# Nanobody variants against the bacillithiol system protein YtxJ

The target is the bacillithiol system redox-active protein YtxJ from a Candidatus Parcubacteria bacterium: MLIVFKHSKTCPVSMAAKERLSAVDYLLPDIYELIVQESGELSQLIAQELELKHESPQVLVIHQGKLVYDQDHDKIRGDELVDFVKNLQRENK

The starting nanobody, numbered sequentially along its chain, is: QVQLQESGGGLVQAGGSLRLSCAASGSVISDYQVTWYRQAPGKQREWVATMSYGGYTAYASSVEGRFTLSRDNAKNTVYLQMNSLKPEDTAVYYCNLREDGRDYWGQGTQVTVSS

Co-folded model of the target and the binder:
């Protein structure tokens, strides 16, 4: 399972999303941060490989090489992500 | 042109059950991340349940064990089965369909649970 959080250092919407995720970070596997100002080429490659519209902020969950979950902007919620990850972990019996 | 229709809301006594439907047209429901939200008057919108790409499910702690998501691909519909309903479950329930970063919303269906 791979969790990616794409965000901008200078955008208030990204900063607010980062705060919401930081509040639940201790309940999650490691989150790979991708700062779009520093890694724009990688951000675009991820969008191409997953056939997913690029957004910032955006959180992705990749499981067994497939995109299984994404949310962006104000829909990024810590409680939703934690519960989804826990359920995904339980279904990997 | 993806369109969705929510249905199944209504008035029910506490302890009762309802099944909400989120039916899609214009695309295949199994290609979507389907999320139910609810909003009571004067409150913020609350996440209820998500069926992810690939059919993994997740539930808010307030409804886990009482609500169940399912999908009927032949009817192109996702269902939210709501059991053991409580007055605090009273809200307008919204279905969100998400595909490739695009979101589609219904108008909502009212659920009212009387004591």

All structures and binding effects described here are computed predictions, not measurements.

## 1. Y53R and Y56I

Both substitutions are in CDR2. Binder Tyr53 lies along the target strand from Leu67 to Asp70, hydrogen-bonding to Val68 and Asp70, while binder Tyr56 rests on Val68, Phe84 and Leu88. Predicted binding by this variant surpasses that of the starting design, and it becomes the baseline.

Arg53 holds only a hydrogen bond to the target's Leu67 backbone, and binder Ser52 loses its bond to Val68. Ile56, however, settles along the target helix at Phe84, Asn87, Leu88 and Glu91. That fit may outweigh the losses, although neither substitution is tested alone.

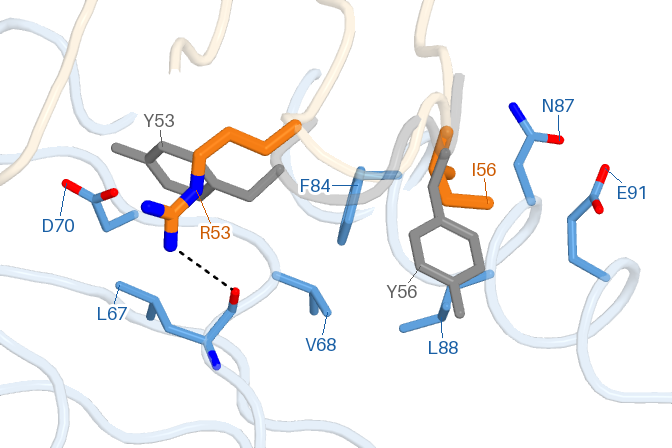
Y53R and Y56I, with old side chains gray, new ones orange, and target residues including Leu67, Phe84 and Leu88 blue. In every panel, a dashed line is a polar contact in that particular model; the description keeps to bonds found in a majority of the models.

## 2. R53K, D100E and G101N

Binder Arg53 bonds to the target's Leu67 backbone. In CDR3, Asp100 contacts target Glu51 and pairs backbones with Lys53, while Gly101 grazes that loop. The variant is predicted to be a much weaker binder than the baseline. It has no reliable pose, so the cause is unclear, though CDR3 may need glycine's flexibility.

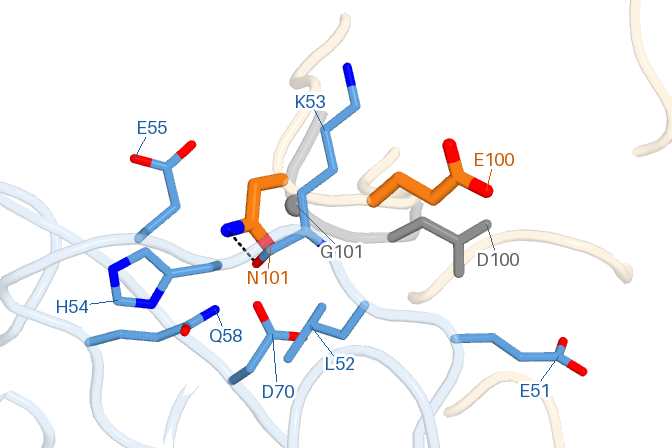
D100E and G101N beside target Glu51, Leu52 and Lys53.

## 3. D103Y

Asp103 in CDR3 forms a salt bridge with target Lys75. With tyrosine here, predicted recognition of the target is far poorer, and no convincing complex emerges. A neutral, bulky ring cannot replace the carboxylate, which suggests that the charge pair matters.

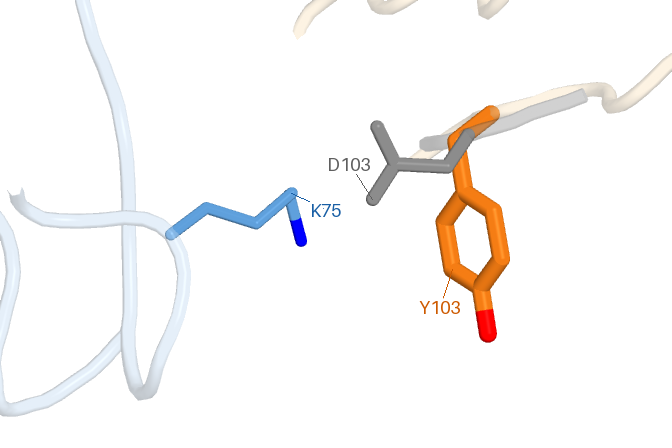
D103Y near target Lys75, overlaid on the baseline pose.

## 4. Q33R, S52N and I56Y

Gln33 in CDR1 rests on target Tyr69 and hydrogen-bonds to the Asp70 backbone. Binder Ser52 and Ile56 both contact Phe84. Computed binding falls far behind the baseline, with no dependable pose. All three replacements are larger, so crowding is plausible, though the starting design did accommodate Tyr56.

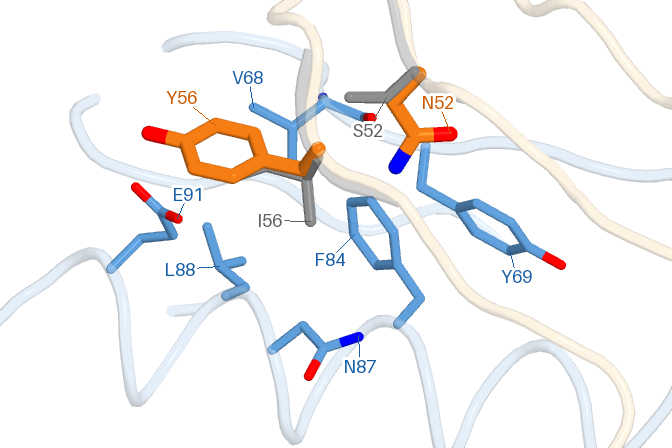
S52N and I56Y near target Val68, Phe84 and Leu88, overlaid on the baseline pose.

## 5. I56L, R98L and D103Y

Binder Ile56 sits on the target helix. In CDR3, Arg98 forms salt bridges with target Asp70 and Asp72, and Asp103 with Lys75. The variant is expected to bind much more weakly and cannot be placed with confidence. It removes all three charge pairs, but D103Y is damaging alone, so the effects of the leucines remain unknown.

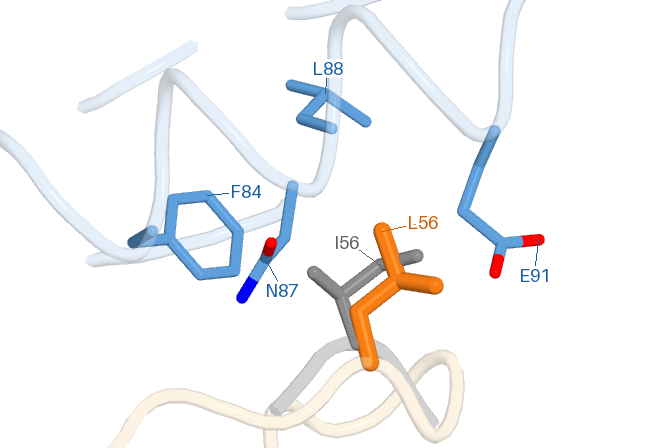
I56L against target Phe84, Asn87, Leu88 and Glu91, overlaid on the baseline pose.

## 6. D100Y

Binder Asp100 touches target Glu51 and makes a backbone hydrogen bond with Lys53. Predicted recognition is intact with tyrosine, at about the baseline level, and the substitution is not carried forward. The ring reaches target Leu52 and Leu67, and the backbone bond survives. This position probably contributes mainly through its main chain.

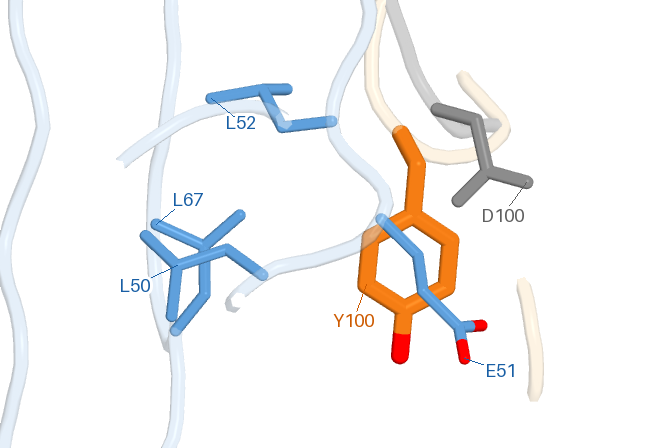
D100Y beside target Glu51, Leu52 and Leu67.

## 7. A58F and G101Q

Ala58 in CDR2 fits against target Asp83 and Phe84, while binder Gly101 only brushes Leu52, Lys53, Asp70 and Asp72. Modelled binding trails the baseline by a wide margin, and the pose is uncertain. Both sites may lack room for a large side chain, but their effects cannot be separated.

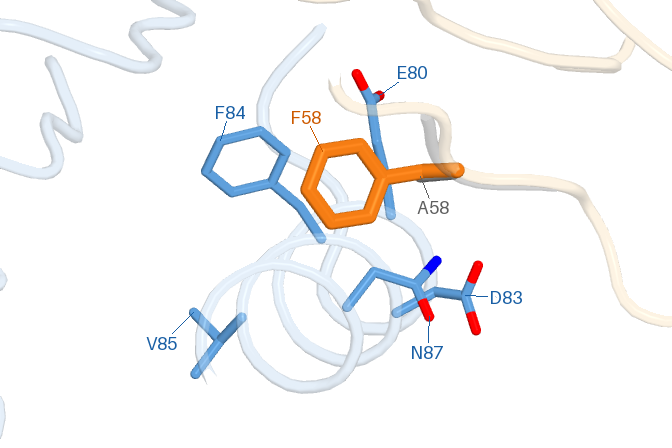
A58F near target Asp83 and Phe84, overlaid on the baseline pose.

## 8. I56W

Binder Ile56 contacts target Phe84, Asn87, Leu88 and Glu91. The tryptophan variant is a far weaker binder in the prediction, with no trustworthy pose. Although this patch is partly hydrophobic, the rigid double ring is probably too large for it.

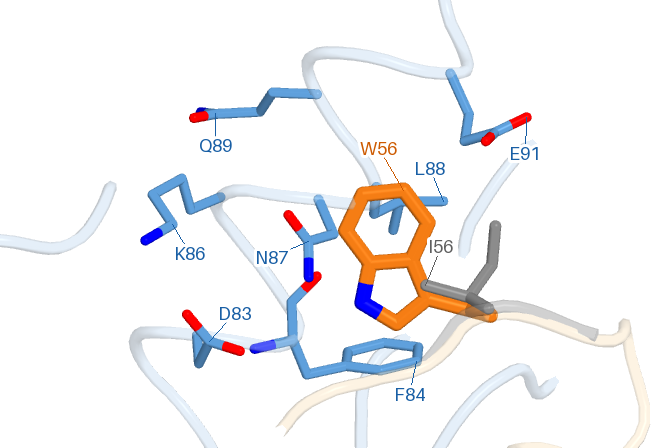
I56W near target Phe84, Asn87 and Leu88, overlaid on the baseline pose.

## 9. S52T, I56M and Y59F

Binder Ser52 and Ile56 lean on target Phe84, and the backbone of Tyr59 hydrogen-bonds to Asp83. Predicted recognition is much poorer, and the binder finds no well-defined position. Phenylalanine could keep a backbone bond, so I would sooner suspect branching at 52 or the longer chain at 56, though neither is isolated.

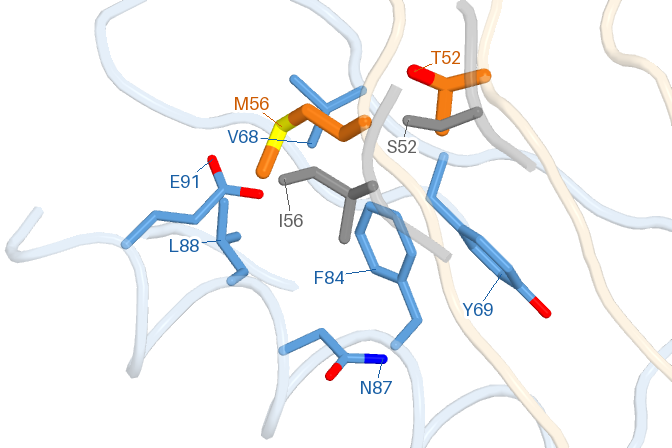
S52T and I56M beside target Val68, Phe84 and Leu88.

## 10. S52G

Binder Ser52 presses against target Phe84 and has lacked its bond to Val68 since the first variant. Predicted binding with glycine far exceeds that of the baseline, and S52G is carried forward.

Gly52 itself hardly touches the target. The gain appears next door, where binder Arg53 now lies against Leu67 and Val68 and pairs backbones with Val68. Removing the side chain probably gives CDR2 the room or flexibility to settle onto the strand.

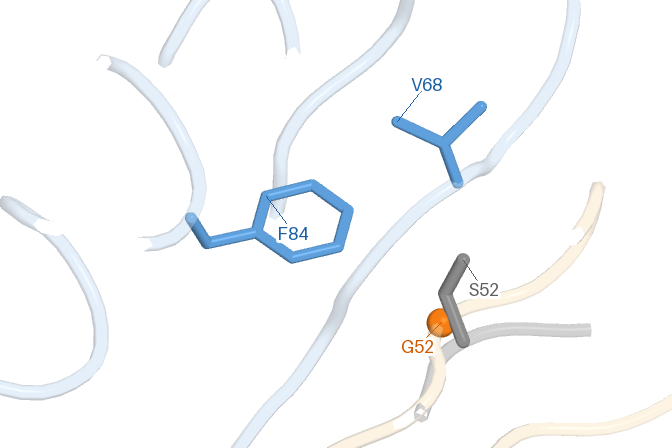
S52G next to target Val68 and Phe84.

## 11. Q33G and Y59L

Binder Gln33 engages target Tyr69 and the Asp70 backbone, while Tyr59 bonds to Asp83. This variant is computed to be a much weaker binder than the baseline.

Gly33 makes no lasting contact, Leu59 only skims Asp83 and Asn87, and binder Arg98 loses its bond to the Asp70 backbone. A new salt bridge from binder Arg53 to Asp70 apparently cannot make up for the lost hydrogen bonds.

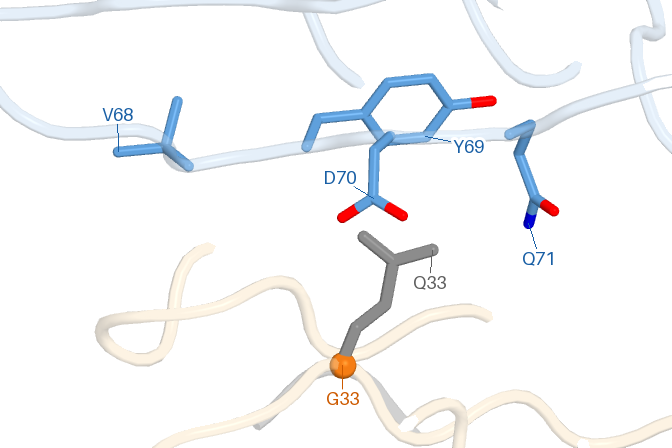
Q33G beside target Tyr69 and Asp70.

## 12. Q33N and T57Q

Binder Gln33 reaches the target's Asp70 backbone, and Thr57 in CDR2 uses its own backbone to bond to Asn87. Recognition in the model is far poorer. The binder adopts a different pose, with Asn33 grazing target Tyr69, Gln71 and Glu80, and Gln57 making no steady contact. Asparagine may be one methylene too short, although T57Q could also be responsible.

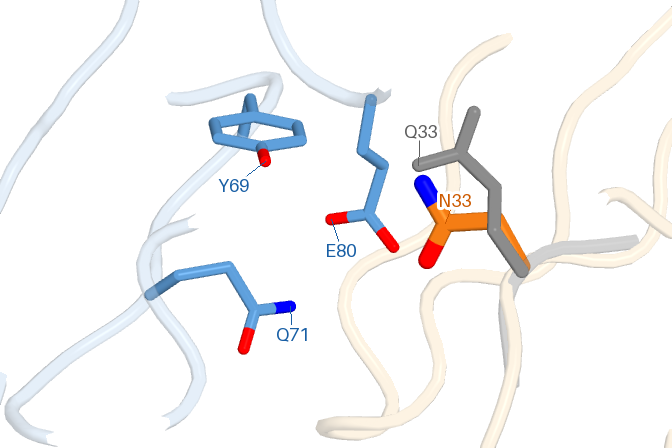
Q33N near target Tyr69, Gln71 and Glu80, with the old binder overlaid on the new pose.

## 13. T50K, Y59N and G101N

Thr50 in CDR2 hydrogen-bonds to target Glu80, binder Tyr59 bonds to Asp83, and Gly101 lies lightly against the loop around Leu52. Expected binding drops well below the baseline, with no credible pose. Lysine complements Glu80 in charge but may be too long for this site, and the other substitutions could contribute.

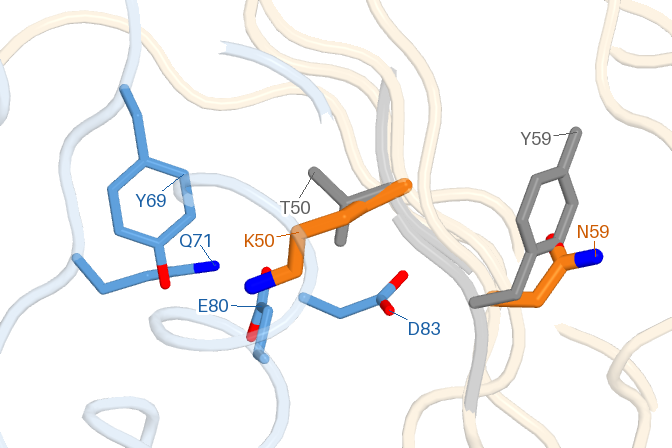
T50K and Y59N near target Glu80 and Asp83, overlaid on the baseline pose.

## 14. R53P, I56T and R102Y

Binder Arg53 lies on target Leu67 and Val68, Ile56 sits on the helix, and Arg102 in CDR3 is close to the like-charged Lys53. The variant is predicted to be a stronger binder, and all three substitutions enter the baseline.

Thr56 keeps the helix contacts and adds a hydrogen bond to target Glu91. Tyr102 replaces a likely repulsion with packing against Lys53. Pro53 still touches Val68, and although it gives up the backbone bond, it may stiffen the loop. Any of these could drive the gain.

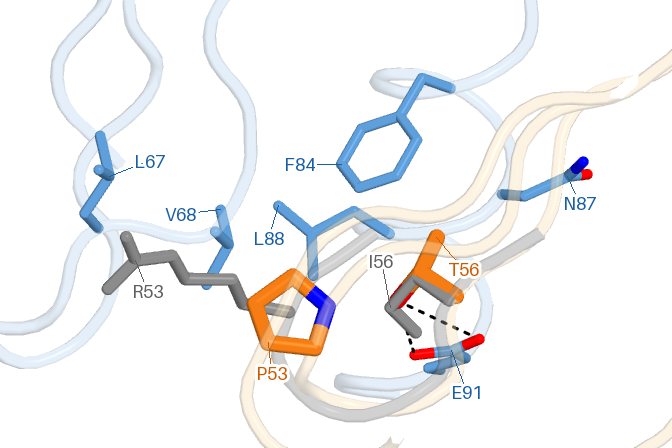
R53P and I56T against target Val68, Phe84, Leu88 and Glu91.

## 15. A58S and D103N

Binder Ala58 nestles against target Asp83 and Phe84, while Asp103 pairs with Lys75. Predicted recognition is much poorer than the baseline's. Ser58 adds hydrogen bonds to Asp83 and the backbones of Glu80 and Phe84, but Asn103 scarcely reaches Lys75. Together with D103Y, this points to the lost charge, though burying a hydroxyl at 58 may also carry a cost.

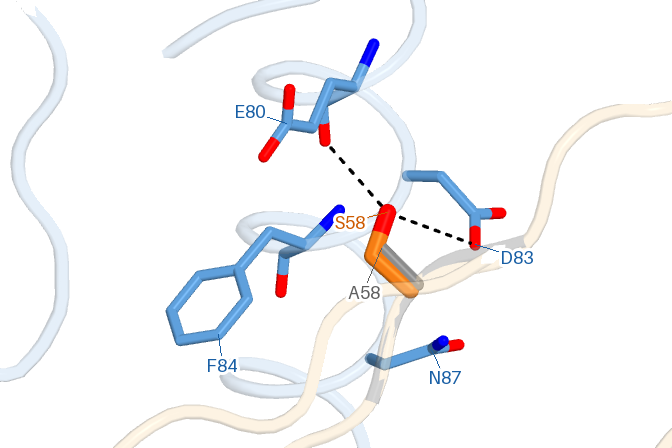
A58S beside target Glu80, Asp83 and Phe84.

## 16. Q33R, P53R and Y102D

Binder Gln33 contacts target Tyr69 and Asp70, Pro53 touches Val68, and Tyr102 rests on Lys53. Computed binding lags far behind the baseline, and no reliable pose is found. Earlier baselines accommodated Arg53, so suspicion falls more on the other two substitutions, particularly Q33R, which also appears in variant 4.

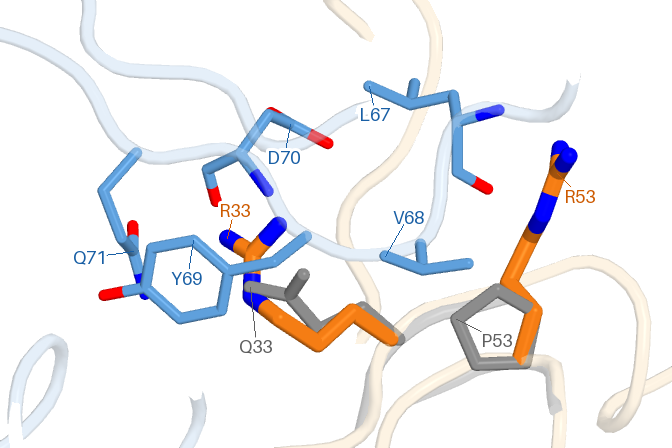
Q33R and P53R along target Leu67 to Gln71, overlaid on the baseline pose.

## 17. T35S and T50V

Thr35 in CDR1 lightly touches target Gln71 and Glu80, and binder Thr50 hydrogen-bonds to Glu80. The variant is modelled as a far weaker binder. The pose shifts, Ser35 loses steady contact, Val50 just brushes Phe84, and framework Trp47 leaves target Asp79. Valine has threonine's shape without its hydroxyl, so the missing Glu80 bond is a likely cause, though T35S may share in it.

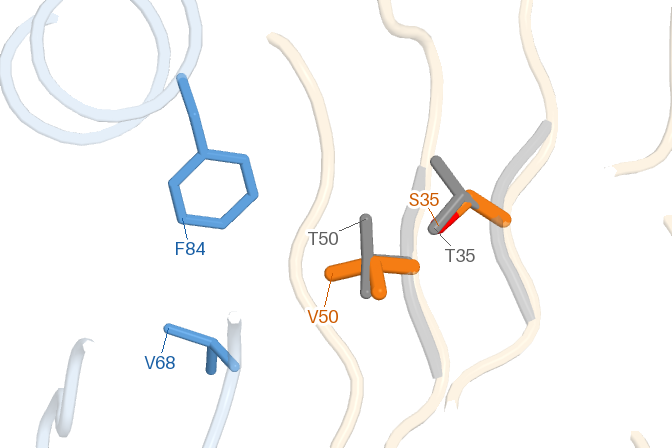
T35S and T50V with target Val68 and Phe84, the old binder overlaid on the new pose.

## 18. G52L

Binder Gly52 makes only glancing contact with target Val68 and Phe84. With leucine, predicted recognition is far poorer and the pose becomes uncertain. Those hydrophobic neighbors might seem to suit leucine, but since even serine fares worse than glycine, there is probably too little room.

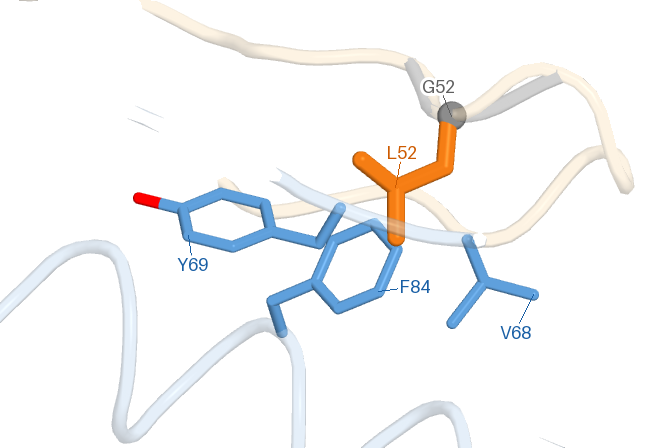
G52L near target Val68, Tyr69 and Phe84, overlaid on the baseline pose.

## 19. T50I, T56R and Y102N

Binder Thr50 and Thr56 hydrogen-bond to target Glu80 and Glu91, respectively, and Tyr102 lies against Lys53. Predicted binding falls far short of the baseline, without a dependable pose. Both threonine hydroxyls and the aromatic ring disappear together, so no single loss can be blamed.

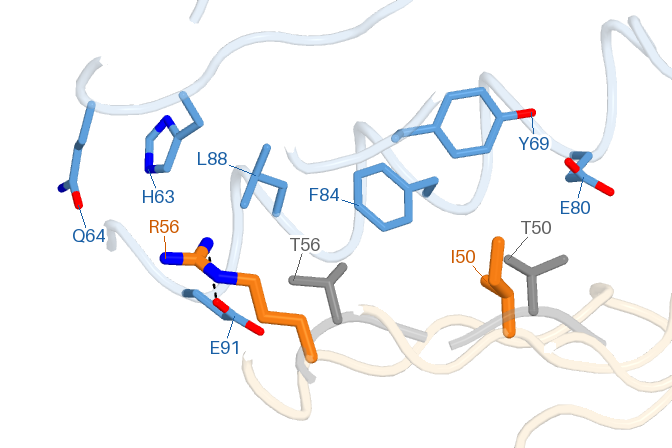
T50I and T56R near target Glu80, Phe84 and Glu91.

## The best design and what the target wants

The best design is variant 14, which differs from the start by S52G, Y53P, Y56T and R102Y. It has a confidently modelled interface and is predicted to bind far better than the starting nanobody.

Its sequence is: QVQLQESGGGLVQAGGSLRLSCAASGSVISDYQVTWYRQAPGKQREWVATMGPGGTTAYASSVEGRFTLSRDNAKNTVYLQMNSLKPEDTAVYYCNLREDGYDYWGQGTQVTVSS

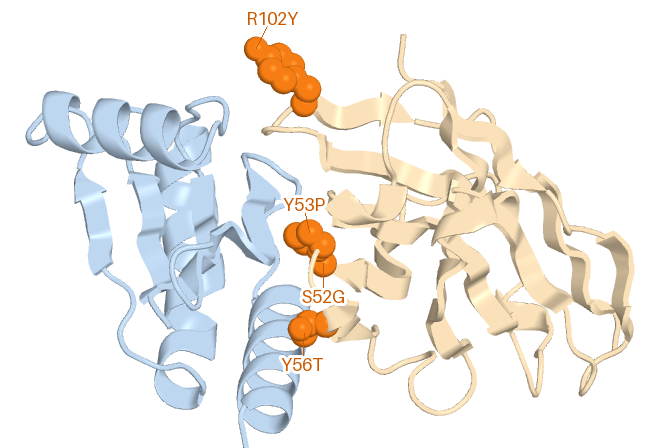
The final complex, with the target pale blue, the binder pale orange, and side chains that differ from the start as orange spheres.

The predictions favor a compact CDR2 against the target's Val68 strand and Phe84 helix. Glycine at binder position 52 is the clearest single gain. Position 56 suits a modest branched side chain, with threonine also bonding to Glu91, while the best design has proline at 53 and keeps alanine at 58.

Around this patch, the favored designs retain framework Trp47 against target Arg77, Asp79 and Glu80, along with a set of hydrogen bonds. Binder Gln33 reaches the Asp70 backbone, Thr50 reaches Glu80, and the backbones of 57 and 59 reach Asn87 and Asp83. Support for these positions is less direct, since none is changed alone.

In CDR3, the predictions favor complementary charges, with Arg98 facing target Asp70 and Asp72, and Asp103 facing Lys75. The best design also keeps Gly101 and sets a neutral Tyr102 against target Lys53, while position 100 accepts aspartate or tyrosine. The changes to avoid are added bulk at 52, tryptophan at 56, loss of the acid at 103 and, more tentatively, replacement of Gln33 or Thr50.